Researcher: An aspartate set among leucines and lysines marks this site on human nucleolar MIF4G domain-containing protein 1 (NOM1).

The target sequence is: KKHVKGLLNRLSEPNMASISGQLEELYMAHSRKDMNDTLTSALMGACVTASAMPSRLMMEHVLLVSILHHTVGIEVGAHFLEAVVRKFDAIYKYGSEGKECDNLFTVIAHLYNFHVVQSLLIFDILKKLIGTFTEKDIELILLMLKNVGFSLRKDDALSLKELITEAQTKASGAGSEFQDQTRIRFMLETMLALKNND

The starting antibody Fv is: VH: QVQLVQSGAEVKKPGSSVKVSCKASGYTFDSYAMHWVRQAPGQGLEWIGRIIPIFDTANYNQKFKGRATITADKSTSTAYMELSSLRSEDTAVYYCARDRLYSHSYFDYWGQGTLVTVSS VL: QIQLTQSPSSLSASVGDRVTITCSASSSVHYMYWYQQKPGKAPKAWIYYASSLESGVPSRFSGSGSGTDYTLTISSLQPEDFATYYCQQYHRYPLTFGGGTKVEIK

Modelled complex:
Amino acid sequence: KKHVKGLLNRLSEPNMASISGQLEELYMAHSRKDMNDTLTSALMGACVTASAMPSRLMMEHVLLVSILHHTVGIEVGAHFLEAVVRKFDAIYKYGSEGKECDNLFTVIAHLYNFHVVQSLLIFDILKKLIGTFTEKDIELILLMLKNVGFSLRKDDALSLKELITEAQTKASGAGSEFQDQTRIRFMLETMLALKNND
Amino acid sequence: QVQLVQSGAEVKKPGSSVKVSCKASGYTFDSYAMHWVRQAPGQGLEWIGRIIPIFDTANYNQKFKGRATITADKSTSTAYMELSSLRSEDTAVYYCARDRLYSHSYFDYWGQGTLVTVSS
Amino acid sequence: QIQLTQSPSSLSASVGDRVTITCSASSSVHYMYWYQQKPGKAPKAWIYYASSLESGVPSRFSGSGSGTDYTLTISSLQPEDFATYYCQQYHRYPLTFGGGTKVEIK
Repeated sequence: KKHVKGLLNRLSEPNMASISGQLEELYMAHSRKDMNDTLTSALMGACVTASAMPSRLMMEHVLLVSILHHTVGIEVGAHFLEAVVRKFDAIYKYGSEGKECDNLFTVIAHLYNFHVVQSLLIFDILKKLIGTFTEKDIELILLMLKNVGFSLRKDDALSLKELITEAQTKASGAGSEFQDQTRIRFMLETMLALKNND
Repeated sequence: QVQLVQSGAEVKKPGSSVKVSCKASGYTFDSYAMHWVRQAPGQGLEWIGRIIPIFDTANYNQKFKGRATITADKSTSTAYMELSSLRSEDTAVYYCARDRLYSHSYFDYWGQGTLVTVSS
Repeated sequence: QIQLTQSPSSLSASVGDRVTITCSASSSVHYMYWYQQKPGKAPKAWIYYASSLESGVPSRFSGSGSGTDYTLTISSLQPEDFATYYCQQYHRYPLTFGGGTKVEIK
């Protein structure tokens, strides 16, 4: 609804408690399905655009999801996550324009950091990117590791080590086909720094 | 209404394989993870593994890696768990269980269970 | 893997008693999950995020804890509460369950 969009347009860290409280009231006054549909649509429209979105603004929108996920119910985050995952699948298959994919990955990273999703999503996405191993995939791997690398190590160091091994194997087999080896090398250095707690 | 309906009980000989099915209805199948959990008679619950149908990816408890295969058929909304090289200690009730895709897991709906008996 | 130790493994109690079941993790987890299972039935989701009750769970149930130590409490035991209760973690694969606590009528 127009009211939900208005609340999101005003969202900031200082007013987070007021905005979340008003959304909680709307959840009590309307069906959960209608509220989840409306909130998810508004958030996707705000966060997953072709334009770059300021990092802090993106984080504040995702933090709101996390607050409502924990205060209203897990269906809030789950409904939003389903939209995010379906959007990722569509973008990955059919492409995207501008910063849409980067914004989506940042949303996913924040959902993990705010405990709406588990590390499993991140590992599944990274393994998929390593499997296809294109230049865009390498950039997306780097974007994700920048945002969640230390959290992944803390949550599941063994899975991270296995991921690094997969990436190393893929890189050695694919090196002659890439125009620019520098980004592959940087990816491997970043992963090794995470492994060694650098 | 969410339902998980499993295939019927099986009696198997040691060394053979079993494939248990779990047909889902009442929700968007590929939006949730499907887990497999077993319970030996008089025993507790043991996680076997899970599949994420939208990504077609499975993850296994290392105890079962090499013997267990978890698959999904999105067109029929059916998950499968196959366990090979069966032993008598594999006698158990096998459950499928749904969780929210990638959210902190808890199993909100369970199948009715499939008893697999392994005896010579 | 993260081992979950439930205590006690069984208990006998009377209707109206306060019952406390503990679950101790071998390393810290973010949250704990609880299931109720009656004989011959599949487990049912009961408590999630350590303290949130699943829909339909009576308010006499509560969950608490953080880190490694979690509890499930029944404030006034009722006849329908006699069951086995399992804790479960999903902080790290493999997912693991506690050994269960069987609550029996005295």

Modeller: That is Asp124, which forms a salt bridge with VH Arg50. Antibody residues carry VH or VL, target residues have no prefix, and numbering is sequential along each chain. All structures and binding effects here are computed, not measured. The reference is the best design so far.

Researcher: Is the VH p.His104Gly variant a stronger or weaker binder than the start?

Modeller: Stronger, by prediction, so it becomes the reference. The histidine rests against His115 and hydrogen-bonds to its backbone, while glycine makes no lasting contact. Lost contacts don't explain a gain; perhaps the loop settles more easily.

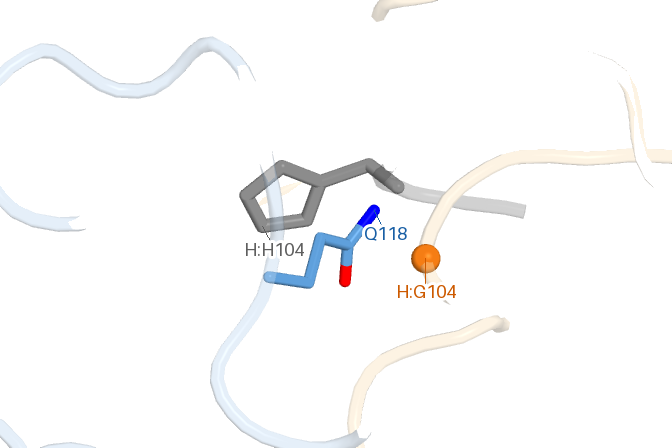
VH p.His104Gly near Gln118, with the old residue gray, the new orange and the target blue. Each close-up shows one of several predicted models, with close polar atoms joined by dashes; some don't hold up in repeat predictions, and the text doesn't count them.

Researcher: VH p.Ser105Pro: keep or toss?

Modeller: Keep; predicted binding improves greatly. Both residues only graze Gln118, but the antibody shifts, gaining hydrogen bonds from VH Ser31 to Glu82 and VH Asn59 to Asp124, while VH Thr28 loses its bond to Glu82. Proline may act through loop shape.

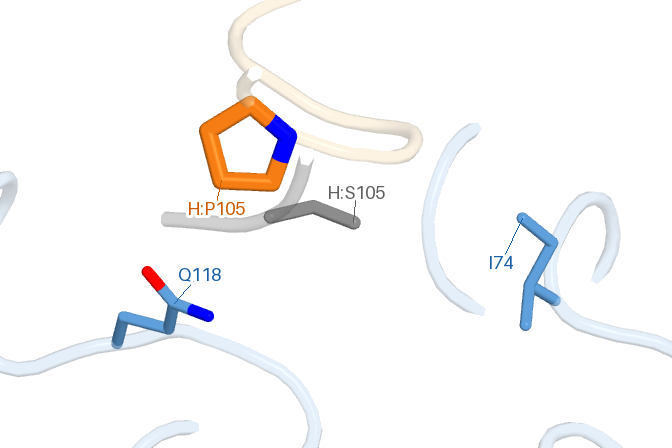
VH p.Ser105Pro with Ile74 and Gln118.

Researcher: Assume VH p.Ile54Tyr/p.Asn59Trp/p.Tyr102Val and VL p.Tyr93Ile are introduced. Is binding predicted to drop?

Modeller: No, it's predicted to stay about level, and the reference stands. VH Tyr54 gains a hydrogen bond to Asp89, and VH Trp59 lies against Leu120 and Phe123. However, VL Ile93 cannot keep tyrosine's bond to Asp124, and the salt bridge from VH Asp30 to Arg86 goes. These changes may cancel.

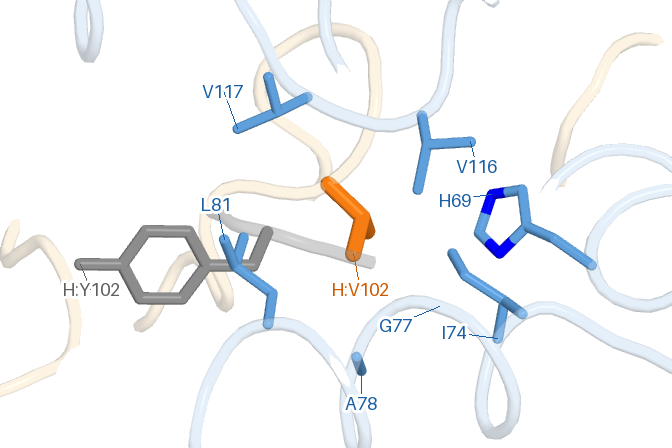
VH p.Tyr102Val with nearby His69, Ile74, Ala78 and Leu81.

Researcher: Would VH p.Ile52Ala/p.Thr57His/p.Asn59Tyr/p.Tyr102Ile be expected to raise or lower binding?

Modeller: Lower it sharply, the prediction says. VH Ala52 scarcely reaches Asp124, where isoleucine sits snugly, and VH Ile102 lacks tyrosine's contacts with Glu82 and Val85. New hydrogen bonds from VH His57 and VH Tyr59 apparently don't compensate, though no single substitution can be blamed.

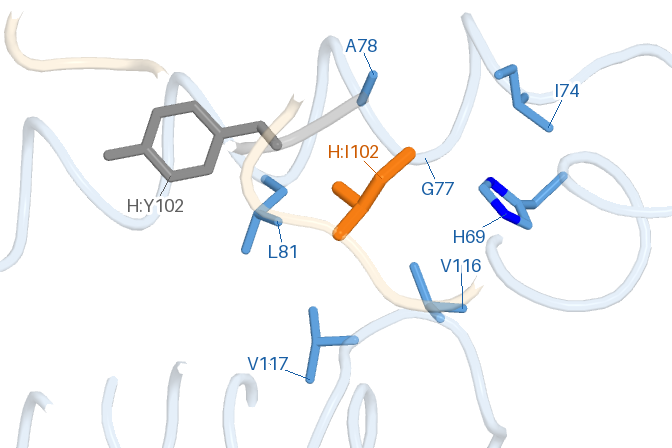
VH p.Tyr102Ile with nearby Ile74, Ala78 and Leu81.

Researcher: If the reference acquires VH p.Thr57Val/p.Pro105Ser and VL p.His30Asn/p.Tyr49Ala, which way does binding move?

Modeller: Slightly upward in the model, so all four carry forward. VH Val57 extends threonine's contact with Lys127 to Asp124 and Lys128. VL Asn30 brushes Gln118, and VL Ala49 gives up Ile74. The proline proves dispensable in this combination, despite its earlier benefit.

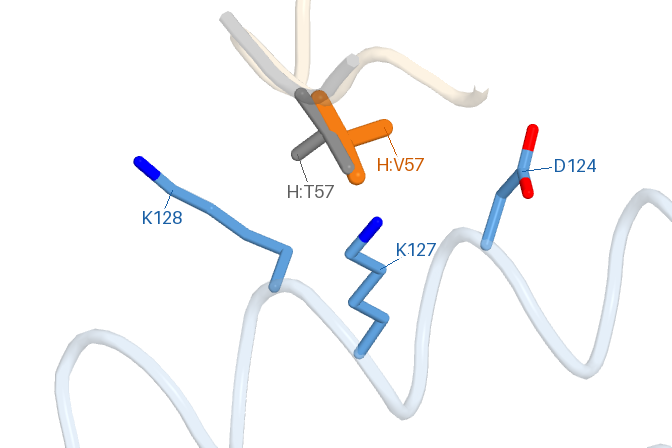
VH p.Thr57Val with Asp124, Lys127 and Lys128.

Researcher: Is a variant with VH p.Tyr27Gly/p.Val57Thr and VL p.Tyr93Trp stronger or weaker than the reference?

Modeller: Much weaker, as computed. VL Trp93 still covers Leu120 but loses the hydrogen bond to Asp124, which tyrosine's hydroxyl is well suited to make. VH Thr57 keeps only Lys128 of valine's three partners. VH position 27 has no stable contact either way.

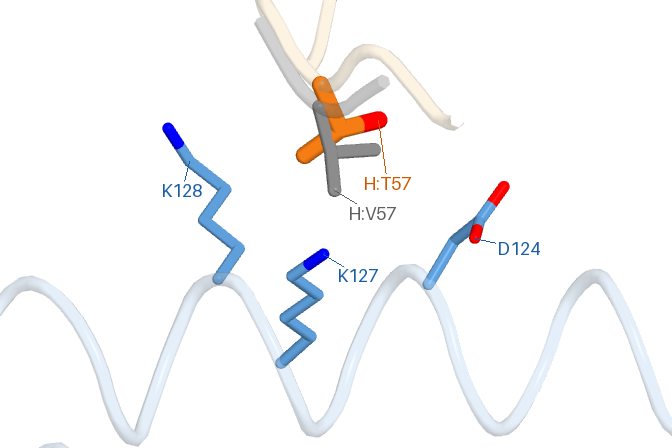
VH p.Val57Thr with Asp124, Lys127 and Lys128.

Researcher: VH p.Arg50Gln with VL p.Tyr93Lys: keep or toss?

Modeller: Toss; predicted binding worsens. Neutral glutamine loses arginine's salt bridge to Asp124. VL Lys93 forms its own as the antibody repositions, which suggests that a positive charge alone cannot replace the arginine and tyrosine pair.

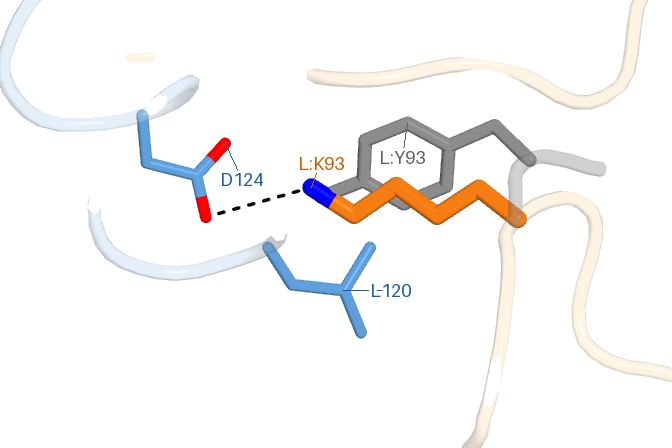
VL p.Tyr93Lys with Leu120 and Asp124.

Researcher: Assume VH p.Ile52Val/p.Val57Ile is introduced. Is binding predicted to drop?

Modeller: Yes, it's predicted to drop steeply. The shorter VH Val52 only skims Asp124, VH Ile57 loses Lys127, and VH Tyr32 lets go of Glu82. Both steps that shorten VH Ile52 fare badly, hinting that its reach matters, but neither isolates it.

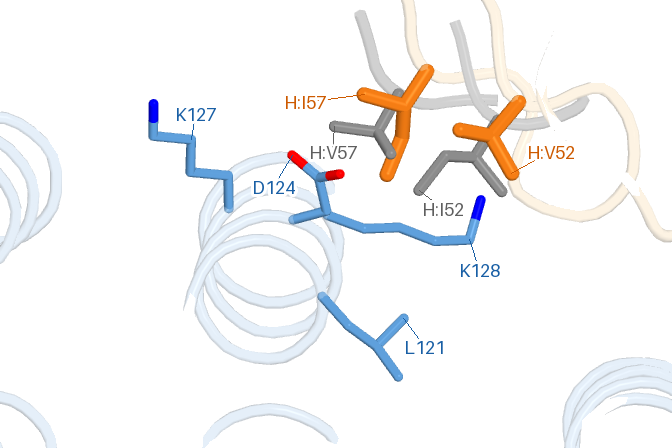
VH p.Ile52Val/p.Val57Ile with Leu121, Asp124, Lys127 and Lys128.

Researcher: Would VH p.Tyr27Gly/p.Val57Thr/p.Ser103Ala be expected to raise or lower binding?

Modeller: A slight rise is expected, making this the reference. VH Ala103 loses serine's hydrogen bond to the His115 backbone but keeps its backbone bond to Val116 and its fit against Val116 and Val117, where a methyl group plausibly suits. VH Thr57 contacts just Lys127. The first two substitutions also appear in the much weaker VL Trp93 variant, so the difference points to that tryptophan, this alanine, or both.

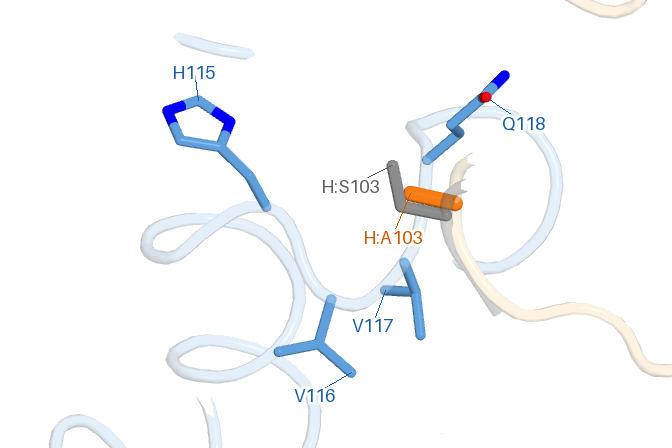
VH p.Ser103Ala with His115, Val116, Val117 and Gln118.

Researcher: If the reference acquires VH p.Ala103Ser/p.Ser105Gly, which way does binding move?

Modeller: Far downward, in the model. VH Ser103 leaves Val116 and Val117 for Ile74, losing the backbone bond. VH position 105 holds no steady contact before or after, but two consecutive glycines may make the loop too flexible.

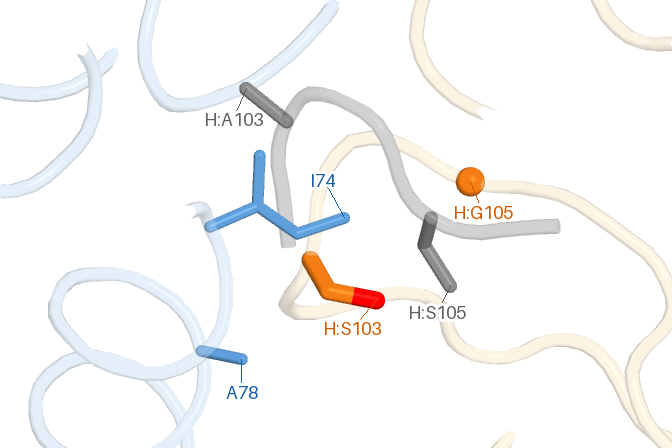
VH p.Ala103Ser/p.Ser105Gly with Ile74 and Ala78.

Researcher: Is the VH p.Ala103Ser/p.Tyr106Trp variant stronger or weaker?

Modeller: Neither; it's predicted about on par, and the reference stays. Here serine preserves the backbone bond to Val116 and contact with Val117, while neither ring at VH position 106 engages the target. Serine itself therefore seems tolerable.

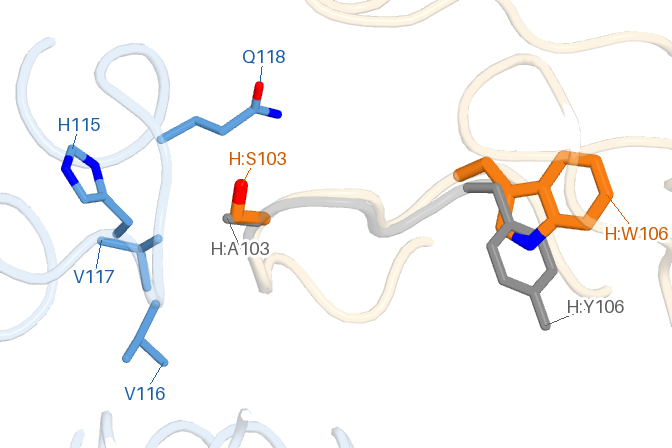
VH p.Ala103Ser/p.Tyr106Trp with His115, Val116, Val117 and Gln118.

Researcher: VH p.Asn59Gln with VL p.Tyr90Ser: keep or toss?

Modeller: Toss; modelled binding worsens. Glutamine retains the hydrogen bond to Asp124, but VL Ser90 loses tyrosine's packing against Leu120 and the bond from its own backbone to Gln118. The missing ring is the likelier cause, though it isn't isolated.

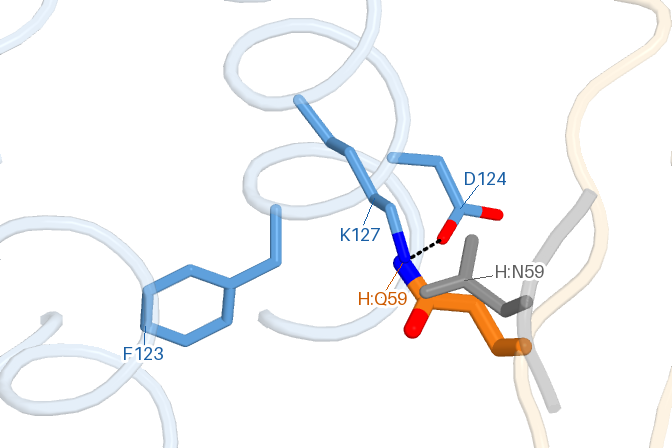
VH p.Asn59Gln with Phe123, Asp124 and Lys127.

Researcher: Assume VH p.Ile54Leu/p.Ala103Ser is introduced. Is binding predicted to drop?

Modeller: Yes, a large drop is predicted. Leucine keeps Val85 and Asp89 but loses Phe88, and serine loses Val117 and the backbone bond to Val116. Since that serine is tolerated elsewhere, leucine's different branching may fit poorly.

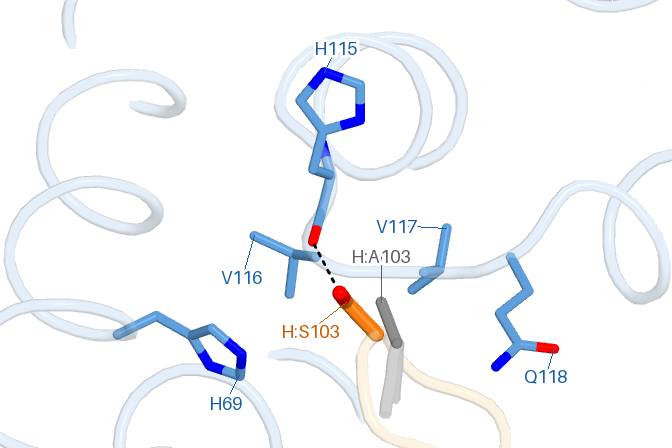
VH p.Ala103Ser with nearby His115, Val116 and Val117.

Researcher: Would VH p.Leu101Met/p.Ala103Ser be expected to raise or lower binding?

Modeller: Probably lower it, though the prediction is uncertain. Methionine brushes Val85 and Leu121 as well as leucine's neighbours Leu81 and Val117, without settling against any. Serine keeps alanine's contacts, but the VH Gly104 backbone loses its bond to Gln118, which may contribute.

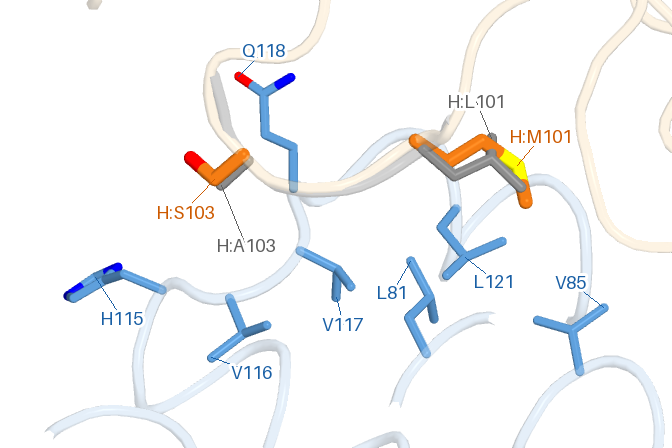
VH p.Leu101Met/p.Ala103Ser with nearby Leu81, Val85, Val117 and Leu121.

Researcher: Which design is best overall?

Modeller: The one carrying VH p.Tyr27Gly/p.Ser103Ala/p.His104Gly and VL p.His30Asn/p.Tyr49Ala. It is predicted to bind far better than the start, with a confidently modelled interface.

Its sequence is: VH: QVQLVQSGAEVKKPGSSVKVSCKASGGTFDSYAMHWVRQAPGQGLEWIGRIIPIFDTANYNQKFKGRATITADKSTSTAYMELSSLRSEDTAVYYCARDRLYAGSYFDYWGQGTLVTVSS VL: QIQLTQSPSSLSASVGDRVTITCSASSSVNYMYWYQQKPGKAPKAWIYAASSLESGVPSRFSGSGSGTDYTLTISSLQPEDFATYYCQQYHRYPLTFGGGTKVEIK

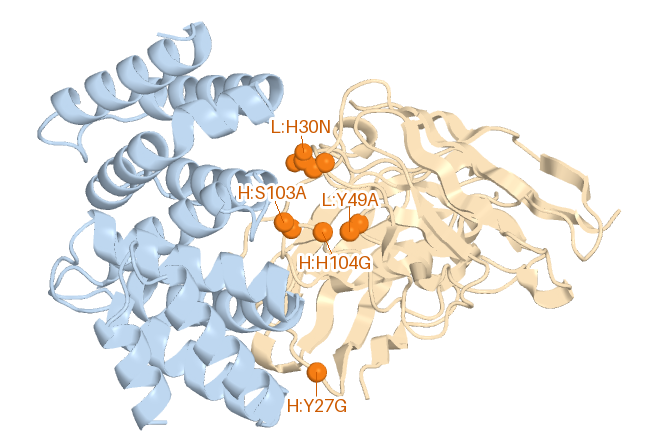
The final complex, with the target pale blue, the antibody pale orange and side chains that differ from the start as orange spheres.

Researcher: What does this target want from a binder?

Modeller: The predictions favor surrounding Asp124 with a positive charge from VH Arg50 and hydrogen bonds from VH Asn59 and VL Tyr93. They favor hydrophobic VH Ile54 and VH Phe55 over Val85 and Phe88, and the rings of VL Tyr90 and VL Tyr93 on Leu120. Small residues suit VH positions 103 and 104, whose backbones bond to Val116 and Gln118. Further salt bridges join VH Arg100 to Glu75 and VL Arg92 to Asp156.

Judging from combined substitutions, the predictions argue against shortening VH Ile52 or VL Tyr90, replacing the arginine and tyrosine at Asp124, putting leucine at VH position 54, or adding a second glycine at VH position 105.